User: The target is a DUF6504 domain-containing protein from unclassified Anaerolineae.

Target sequence: MTSVEYRELVTVVPLTCGKLPLEFTWRGRRHRVRSVESFHTETKSHRNGVIQRRFFRLRTASGMRCLLSQEVERETWHLEKVLINQGGVR

Starting minibinder: SIKEKEIKEMRKEIEKRVKRVEKKIKKAGLEKDPELKEMVEFLKNFVDDAEKNLKKKIGKLSEEAIREQVEFYLNLGESLANVIERTVKKKAAQ

Here is the predicted structure of the unmutated complex.
């Protein structure tokens, strides 16, 4: 399995259910989440405190599999990468 | 009402998944694992938020639309619970 790294900022449409991303906008297109394949939180300590990032591996309604991250303190989201099976990104 | 019954049933179904996951965590001796505690709390918050959101929309959505949203939340709740269960199995095998 291969992946394409993007590390691009995304806009998450305001969620009605806690902190779970239900929809995100990437490069001007809306993507609805169909299922969560994994999620975890990474915590890193450094000089100025603790940085928490929450990661979600998602499958969208269109079938795209991707990894989103949220920097919890800043409430910013990135599309880290898109997972590609044989046949490319579709 | 029928809409209220559908939302109540949704909550009960997802709460069954919460209890199933908590039981597996306890059986594995992982109750104090901070990652699993956070994941379970995340699932519990999801249940509360899903119920609250649908209750706000009872007057705006048709019965069919409510049922579609219930199915959407049930599928997401199941996927979250499955992630937690896989995490329990992975940690227990280590």
């Amino acid at each position: 399995m291969t992946s394409v790294e993007y590390r691009e900022l995304v806009t998450v449409v305001p969620l009605t259910c806690g902190k779970l991303p239900l929809e995100f906008t990437w490069r001007g297109r809306r993507h609805r989440v169909r299922s969560v394949e994994s999620f975890h939180t990474e915590t890193k300590s450094h000089r100025n405190g603790v940085i928490q990032r929450r990661f979600f591996r998602l499958r969208t309604a269109s079938g795209m599999r991707c990894l989103l991250s949220q920097e919890v303190e800043r409430e910013t989201w990135h599309l880290e990468k898109v997972l590609i099976n044989q046949g490319g990104v579709r | 009402s029928i809409k209220e019954k559908e939302i109540k049933e949704m909550r009960k179904e997802i709460e069954k998944r919460v209890k199933r996951v908590e039981k597996k965590i306890k059986k594995a001796g992982l109750e104090k694992d901070p990652e699993l505690k956070e994941m379970v709390e995340f699932l519990k918050n999801f249940v509360d938020d899903a119920e609250k959101n649908l209750k706000k929309k009872i007057g705006k959505l048709s019965e069919e639309a409510i049922r579609e949203q219930v199915e959407f939340y049930l599928n997401l709740g199941e996927s979250l619970a499955n992630v937690i269960e896989r995490t329990v199995k992975k940690k227990a095998a280590q």

Expert: All structures and binding effects here are predictions from evaluating modelled interfaces, not measurements.

User: The first step is p.Asp49Tyr/p.Tyr73Phe. The binder's Asp49, in helix 2, rests against target Thr16, and its Tyr73, in helix 3, grazes target Leu22. What happens?

Expert: Computed binding goes down, so the starting design remains the template, the best so far. Tyr49 reaches target Pro14, Cys17 and Leu22, while Phe73 still grazes Leu22. The large ring may suit that loop poorly, but this step cannot separate the replacements.

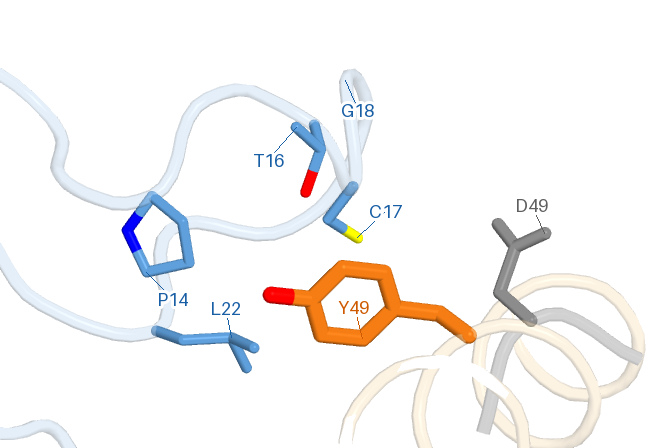
Binder p.Asp49Tyr near target Pro14, Thr16, Cys17 and Leu22, with the old side chain gray, the new one orange and target residues blue. Only one of the repeated predictions is pictured each time, with dashes for its possible hydrogen bonds; a bond that most other predictions lack is treated as absent in the text.

User: What about p.Tyr73Glu/p.Arg86Asn? Besides Tyr73's light touch on target Leu22, the binder's Arg86 hydrogen-bonds to the backbone of target Glu37.

Expert: Predicted affinity decreases sharply, and the pair is dropped. The binder cannot be placed reliably, so its new contacts are unknown. Asparagine may be too short for that backbone bond, or glutamate may be unwelcome beside leucine.

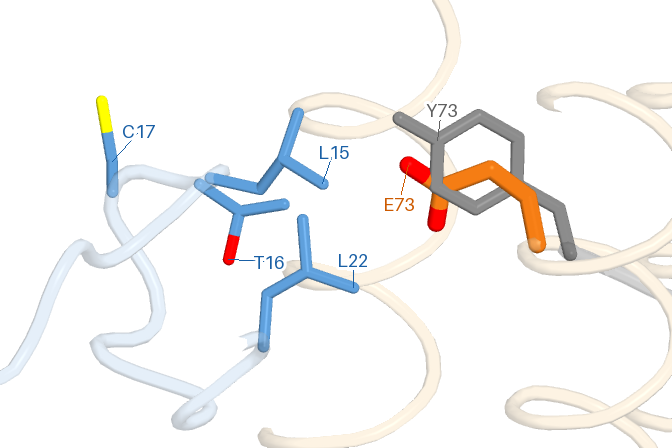
Binder p.Tyr73Glu with target Leu15, Thr16, Cys17 and Leu22.

User: And p.Phe72Tyr? This helix 3 ring lies against target Leu22.

Expert: It is a far better predicted binder and becomes the template. Tyr72 hydrogen-bonds to the backbone of target Leu22 and Val33 and leans on Arg32 and Val33, though binder Phe42 loses touch with target Lys19. The added hydroxyl probably anchors the ring to backbone groups that phenylalanine cannot satisfy.

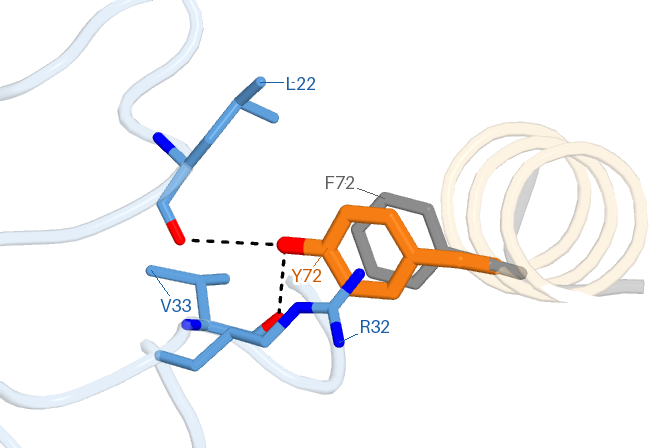
Binder p.Phe72Tyr with target Leu22, Arg32 and Val33.

User: Does p.Glu38Lys matter? The binder's Glu38, in helix 2, hydrogen-bonds to target Thr41.

Expert: The charge reversal is predicted to be neutral, and the template keeps Glu38. Lys38 finds no lasting partner, which suggests the bond to Thr41 is worth little, perhaps because water can substitute for it.

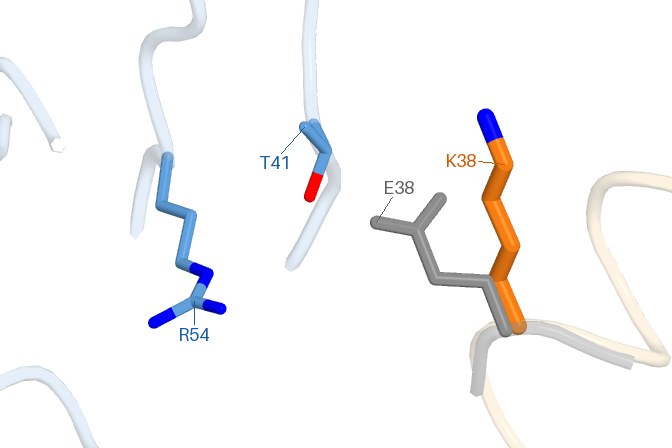
Binder p.Glu38Lys with target Thr41 and Arg54.

User: How does p.Glu38Thr/p.Asp49Leu fare? Glu38 has that same bond, and the template's Asp49 touches target Leu15 and Thr16.

Expert: Computed binding goes down steeply, so neither is kept. Thr38 has no stable contact, Leu49 shifts to target Cys17 and Lys19, and binder Phe42 regains Lys19. Since lysine at 38 is tolerated, suspicion falls on Leu49, although threonine could also weaken the helix.

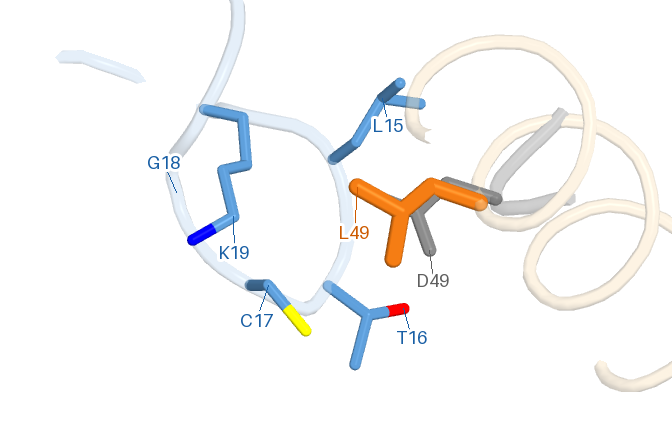
Binder p.Asp49Leu with the target loop from Leu15 to Lys19.

User: What does p.Tyr72Val do? The binder's Tyr72 bonds to the backbone of target Leu22 and Val33, with its ring against Arg32 and Val33.

Expert: It is expected to hurt, and Tyr72 stays. Val72 makes no consistent contact with the target, presumably because it has neither the reach nor the hydroxyl.

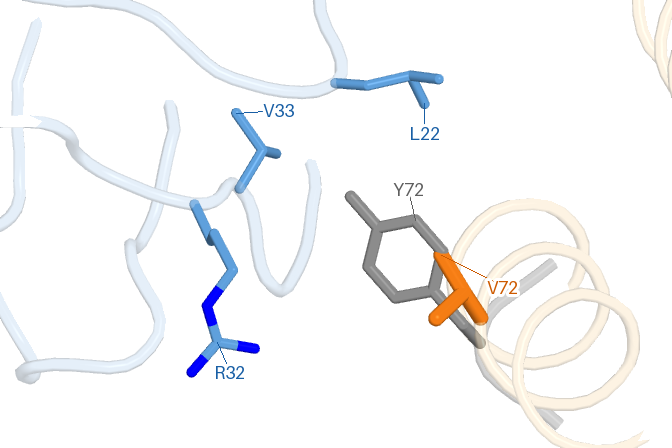
Binder p.Tyr72Val with target Leu22, Arg32 and Val33.

User: Consider p.Asp49Leu/p.Tyr72Glu. Asp49 sits against target Leu15 and Thr16, and Tyr72 holds those backbone bonds.

Expert: This is a much poorer predicted binder and is set aside. Glu72 forms a salt bridge with target Arg32, and Leu49 touches Leu15, Thr16 and Leu22. Binder Phe42 and Leu76 also pick up target Lys19 and Ser35, respectively. The salt bridge may be a poor exchange for tyrosine's ring and backbone bonds, but Leu49 could share the blame.

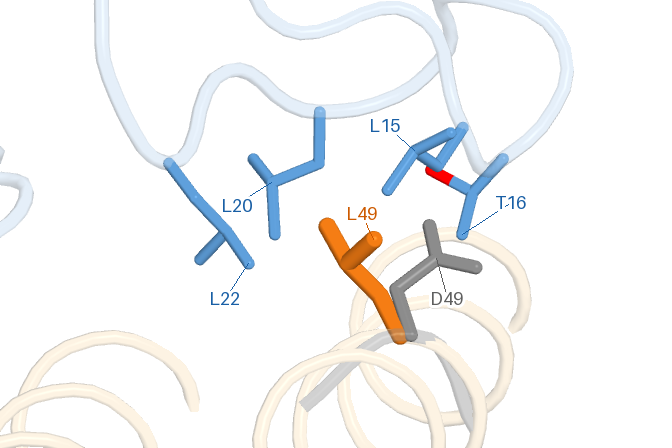
Binder p.Asp49Leu with target Leu15, Thr16, Leu20 and Leu22, the old binder overlaid on the new pose.

User: What about p.Met39Glu/p.Phe42Tyr, in helix 2? The binder's Met39 touches target Phe39, and its Phe42 nestles among target Leu20, Phe39 and Phe56.

Expert: Predicted affinity decreases, leaving the template unchanged. Glu39 still meets target Phe39. Tyr42 keeps the old contacts, adds Arg54 and hydrogen-bonds to the Leu20 backbone. Bringing a charge or a hydroxyl into this hydrophobic patch may cost more than the new bond returns.

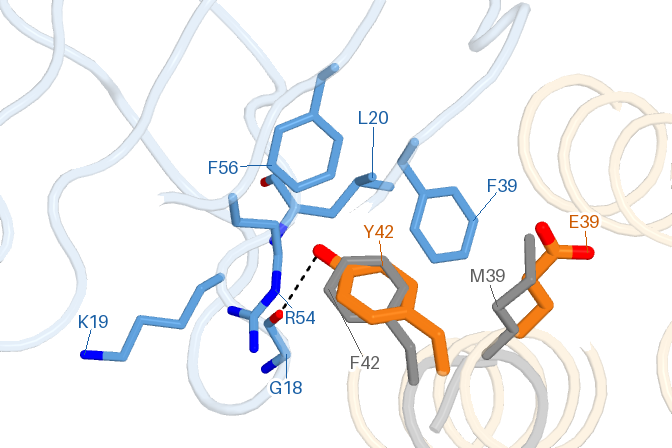
Binder p.Met39Glu/p.Phe42Tyr with target Leu20, Phe39, Arg54 and Phe56.

User: And p.Asp49Trp alone, replacing the aspartate beside target Leu15 and Thr16?

Expert: It is predicted to be deleterious and is not kept. Trp49 touches target Leu22 instead, and binder Phe46, Asn53 and Tyr73 all lose target Leu15, while Phe42 regains Lys19. The bulky ring seems to disturb the fit around that loop. Every large or hydrophobic residue tried at 49 accompanies a predicted loss, though only tryptophan is tested alone.

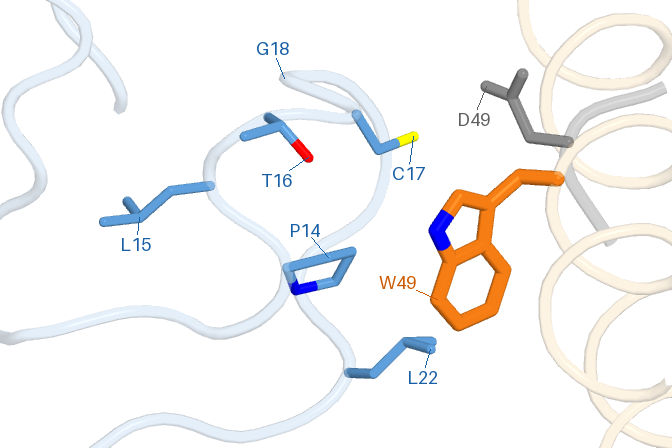
Binder p.Asp49Trp with target Pro14 through Gly18, and Leu22.

User: How about p.Asn53Asp/p.Val83Ala? The binder's Asn53, in helix 2, touches target Leu15, and its Val83, in helix 3, lies along the target strand from Val36 to Phe39.

Expert: Computed binding goes up, and both enter the template. Asp53 still touches Leu15. Ala83 contacts only target Phe39, which binder Ile84 now reaches too. A smaller side chain may let the helix settle closer to the strand, but this step alone cannot assign the credit.

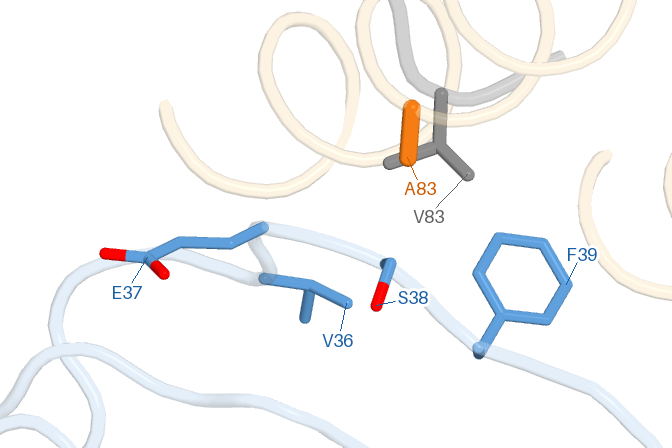
Binder p.Val83Ala with target Val36, Glu37, Ser38 and Phe39.

User: What comes of p.Lys56Met? The binder's Lys56, in helix 2, just brushes target Thr16.

Expert: Predicted affinity is essentially unchanged, so Lys56 stays. Met56 has no persistent contact, and the position probably lies too far out to matter much.

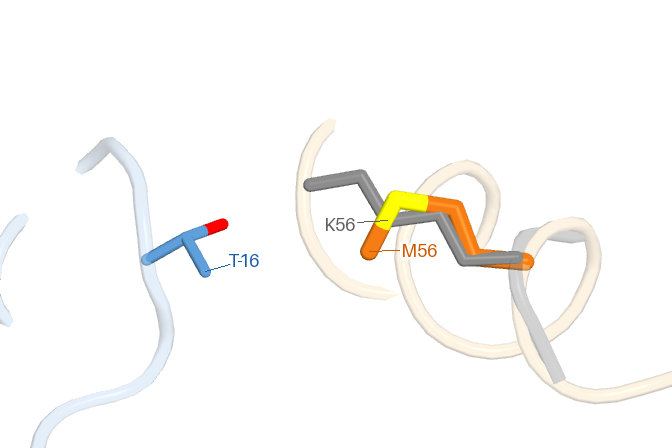
Binder p.Lys56Met with target Thr16.

User: And p.Met39Thr/p.Leu80Glu? The binder's Met39 meets target Phe39, while its Leu80, in helix 3, sits among target Leu20, Val36 and Phe39.

Expert: The pair is expected to hurt badly and is discarded. No trustworthy binding arrangement emerges. Burying a glutamate among hydrophobic residues is a plausible cause, though losing the methionine may contribute.

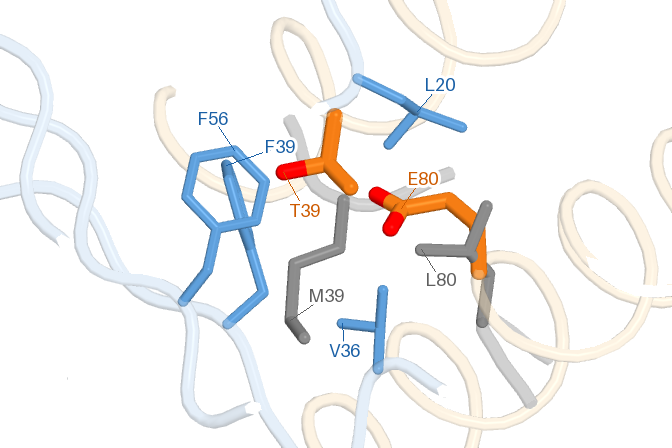
Binder p.Met39Thr/p.Leu80Glu with target Leu20, Val36, Phe39 and Phe56.

User: What does p.Ser79Glu do? The binder's Ser79, in helix 3, fits against target Ser35 and Val36 and hydrogen-bonds to the Val36 backbone.

Expert: Computed binding goes down a long way, and Ser79 is retained. Glu79 touches only Ser35, and the backbone bond is gone. Glutamate is probably too long for this close approach, and it cannot donate a hydrogen bond as serine can.

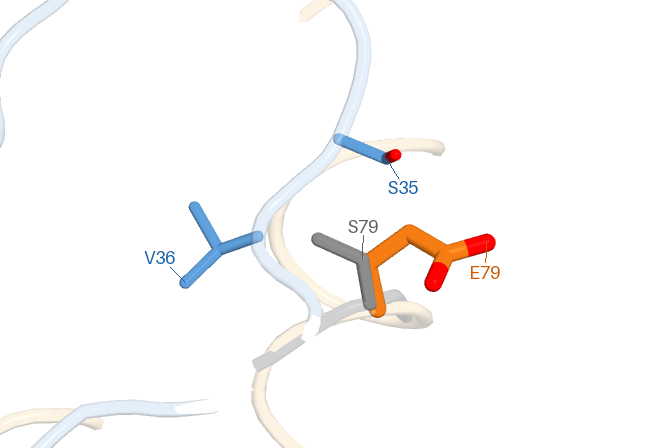
Binder p.Ser79Glu with target Ser35 and Val36.

User: What about p.Tyr73Phe by itself? In this template, Tyr73 rests against target Leu15.

Expert: It is predicted to be neutral, so the template keeps tyrosine. Phe73 touches target Leu15 and Leu22, and the hydroxyl appears dispensable here. That points to Tyr49 as the likelier problem in the first step, although the template has since changed.

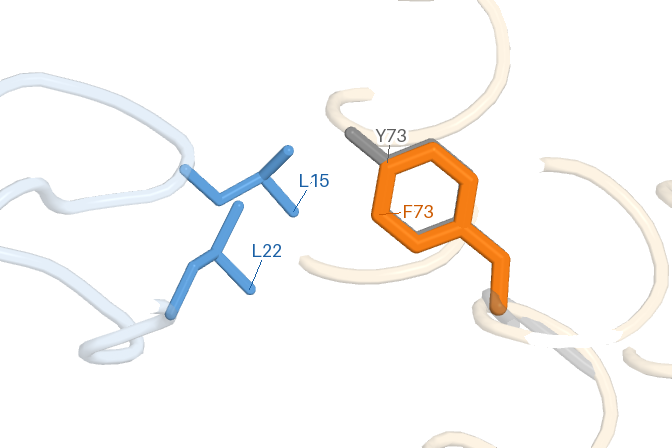
Binder p.Tyr73Phe with target Leu15 and Leu22.

User: And p.Ala83Val, with Asp53 left in place? The binder's Ala83 touches only target Phe39.

Expert: Predicted affinity decreases, and Ala83 stays. Val83 again spans target Val36 to Phe39, but binder Ile84 loses Phe39. This isolates position 83: alanine is favored despite touching less, probably because valine holds the helix away from the strand.

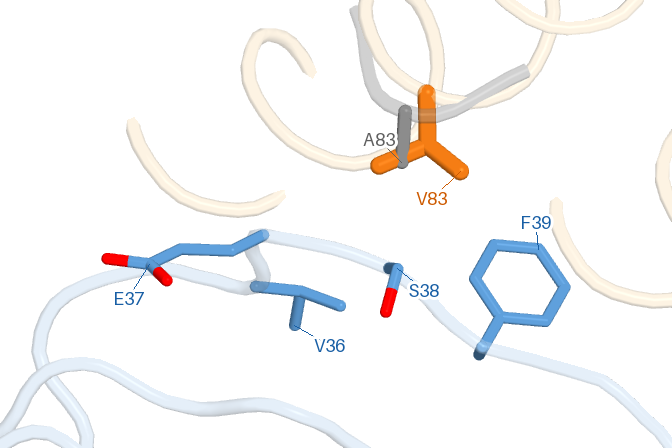
Binder p.Ala83Val with target Val36, Glu37, Ser38 and Phe39.

User: How does p.Phe46Trp/p.Ala83Leu fare? The binder's Phe46, in helix 2, contacts target Leu15 and Leu20, and Ala83 contacts target Phe39.

Expert: It is predicted to be strongly deleterious, so neither is adopted. Trp46 keeps its partners and, like binder Tyr73, gains target Leu22, while Leu83 touches Glu37, Ser38 and Phe39. However, binder Ser79, Leu80 and Ile84 lose their packing against target Val36, Leu20 and Phe39, respectively. Extra bulk seems to pry helix 3 away. That fits the valine result, but Trp46 may contribute.

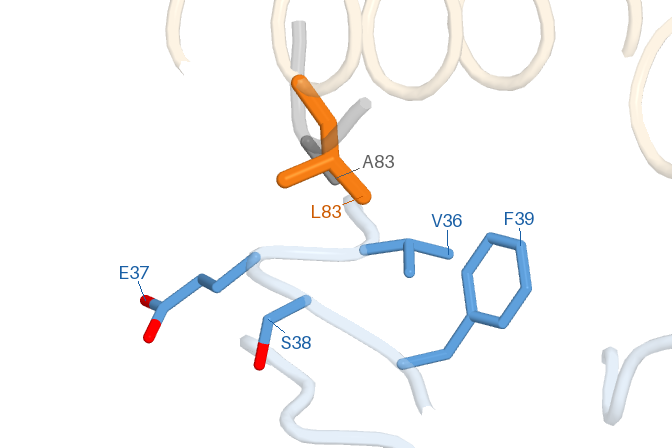
Binder p.Ala83Leu with target Val36, Glu37, Ser38 and Phe39.

User: What about p.Glu63Asp? The binder's Glu63, in helix 3, has no regular contact with the target.

Expert: Computed binding stays about level, and Glu63 remains. Asp63 makes no stable contact either, so keeping the charge while shortening the side chain probably changes little.

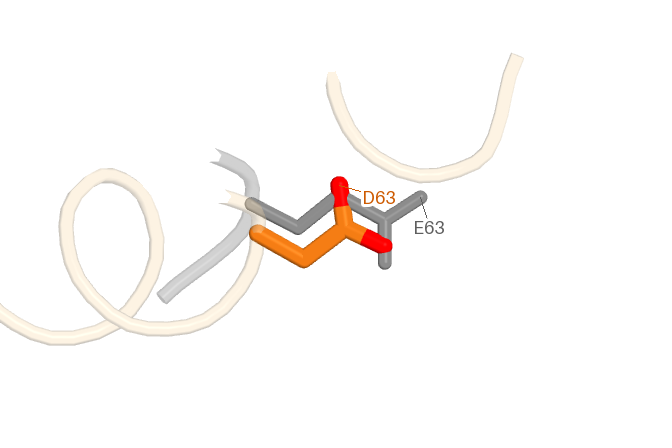
Binder p.Glu63Asp, with no target residue near enough to be drawn.

User: Which design is best overall?

Expert: The template carrying p.Asn53Asp/p.Phe72Tyr/p.Val83Ala is a far better predicted binder than the start, with a confidently modelled interface.

Its sequence is: SIKEKEIKEMRKEIEKRVKRVEKKIKKAGLEKDPELKEMVEFLKNFVDDAEKDLKKKIGKLSEEAIREQVEYYLNLGESLANAIERTVKKKAAQ

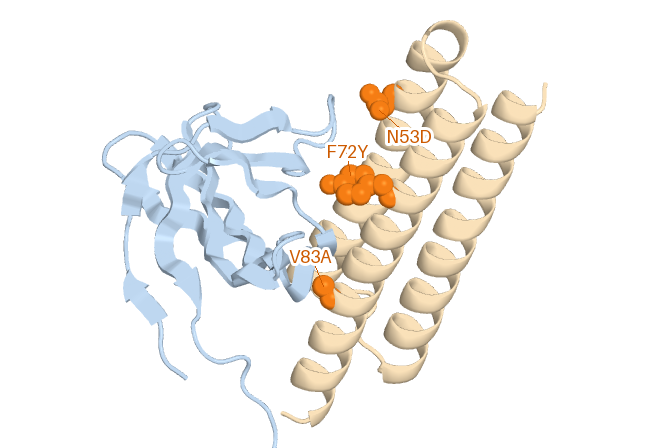
The final complex, with the target pale blue, the binder pale orange and side chains that differ from the start as orange spheres.

User: What does this target want from a binder?

Expert: The predictions favor a hydrophobic center with backbone hydrogen bonds around it. Binder Met39, Phe42, Phe46, Leu80 and Ile84 together cover target Leu15, Leu20, Phe39 and Phe56. Polar or larger replacements there accompany predicted losses, though all come in pairs.

The clearest preferences are in the binder's helix 3. Position 72 favors tyrosine, whose hydroxyl can reach the backbone of target Leu22 and Val33. Position 79 favors a small hydrogen-bond donor, serine, against target Val36, and position 83 favors alanine, which leaves room for Ile84 to meet target Phe39. Arg86 bonds to the backbone of target Glu37 and looks worth keeping, though it is never changed alone.

Binder position 49 does best with aspartate, which in the final model bonds to the backbone of target Gly18. Position 73 accepts tyrosine or phenylalanine, positions 38, 56 and 63 tolerate the single replacements tried, and Asp53 has no separately established benefit. The predictions argue against bulk at 49 and 83, glutamate at 79, charge in the hydrophobic center, and giving up the tyrosine at 72.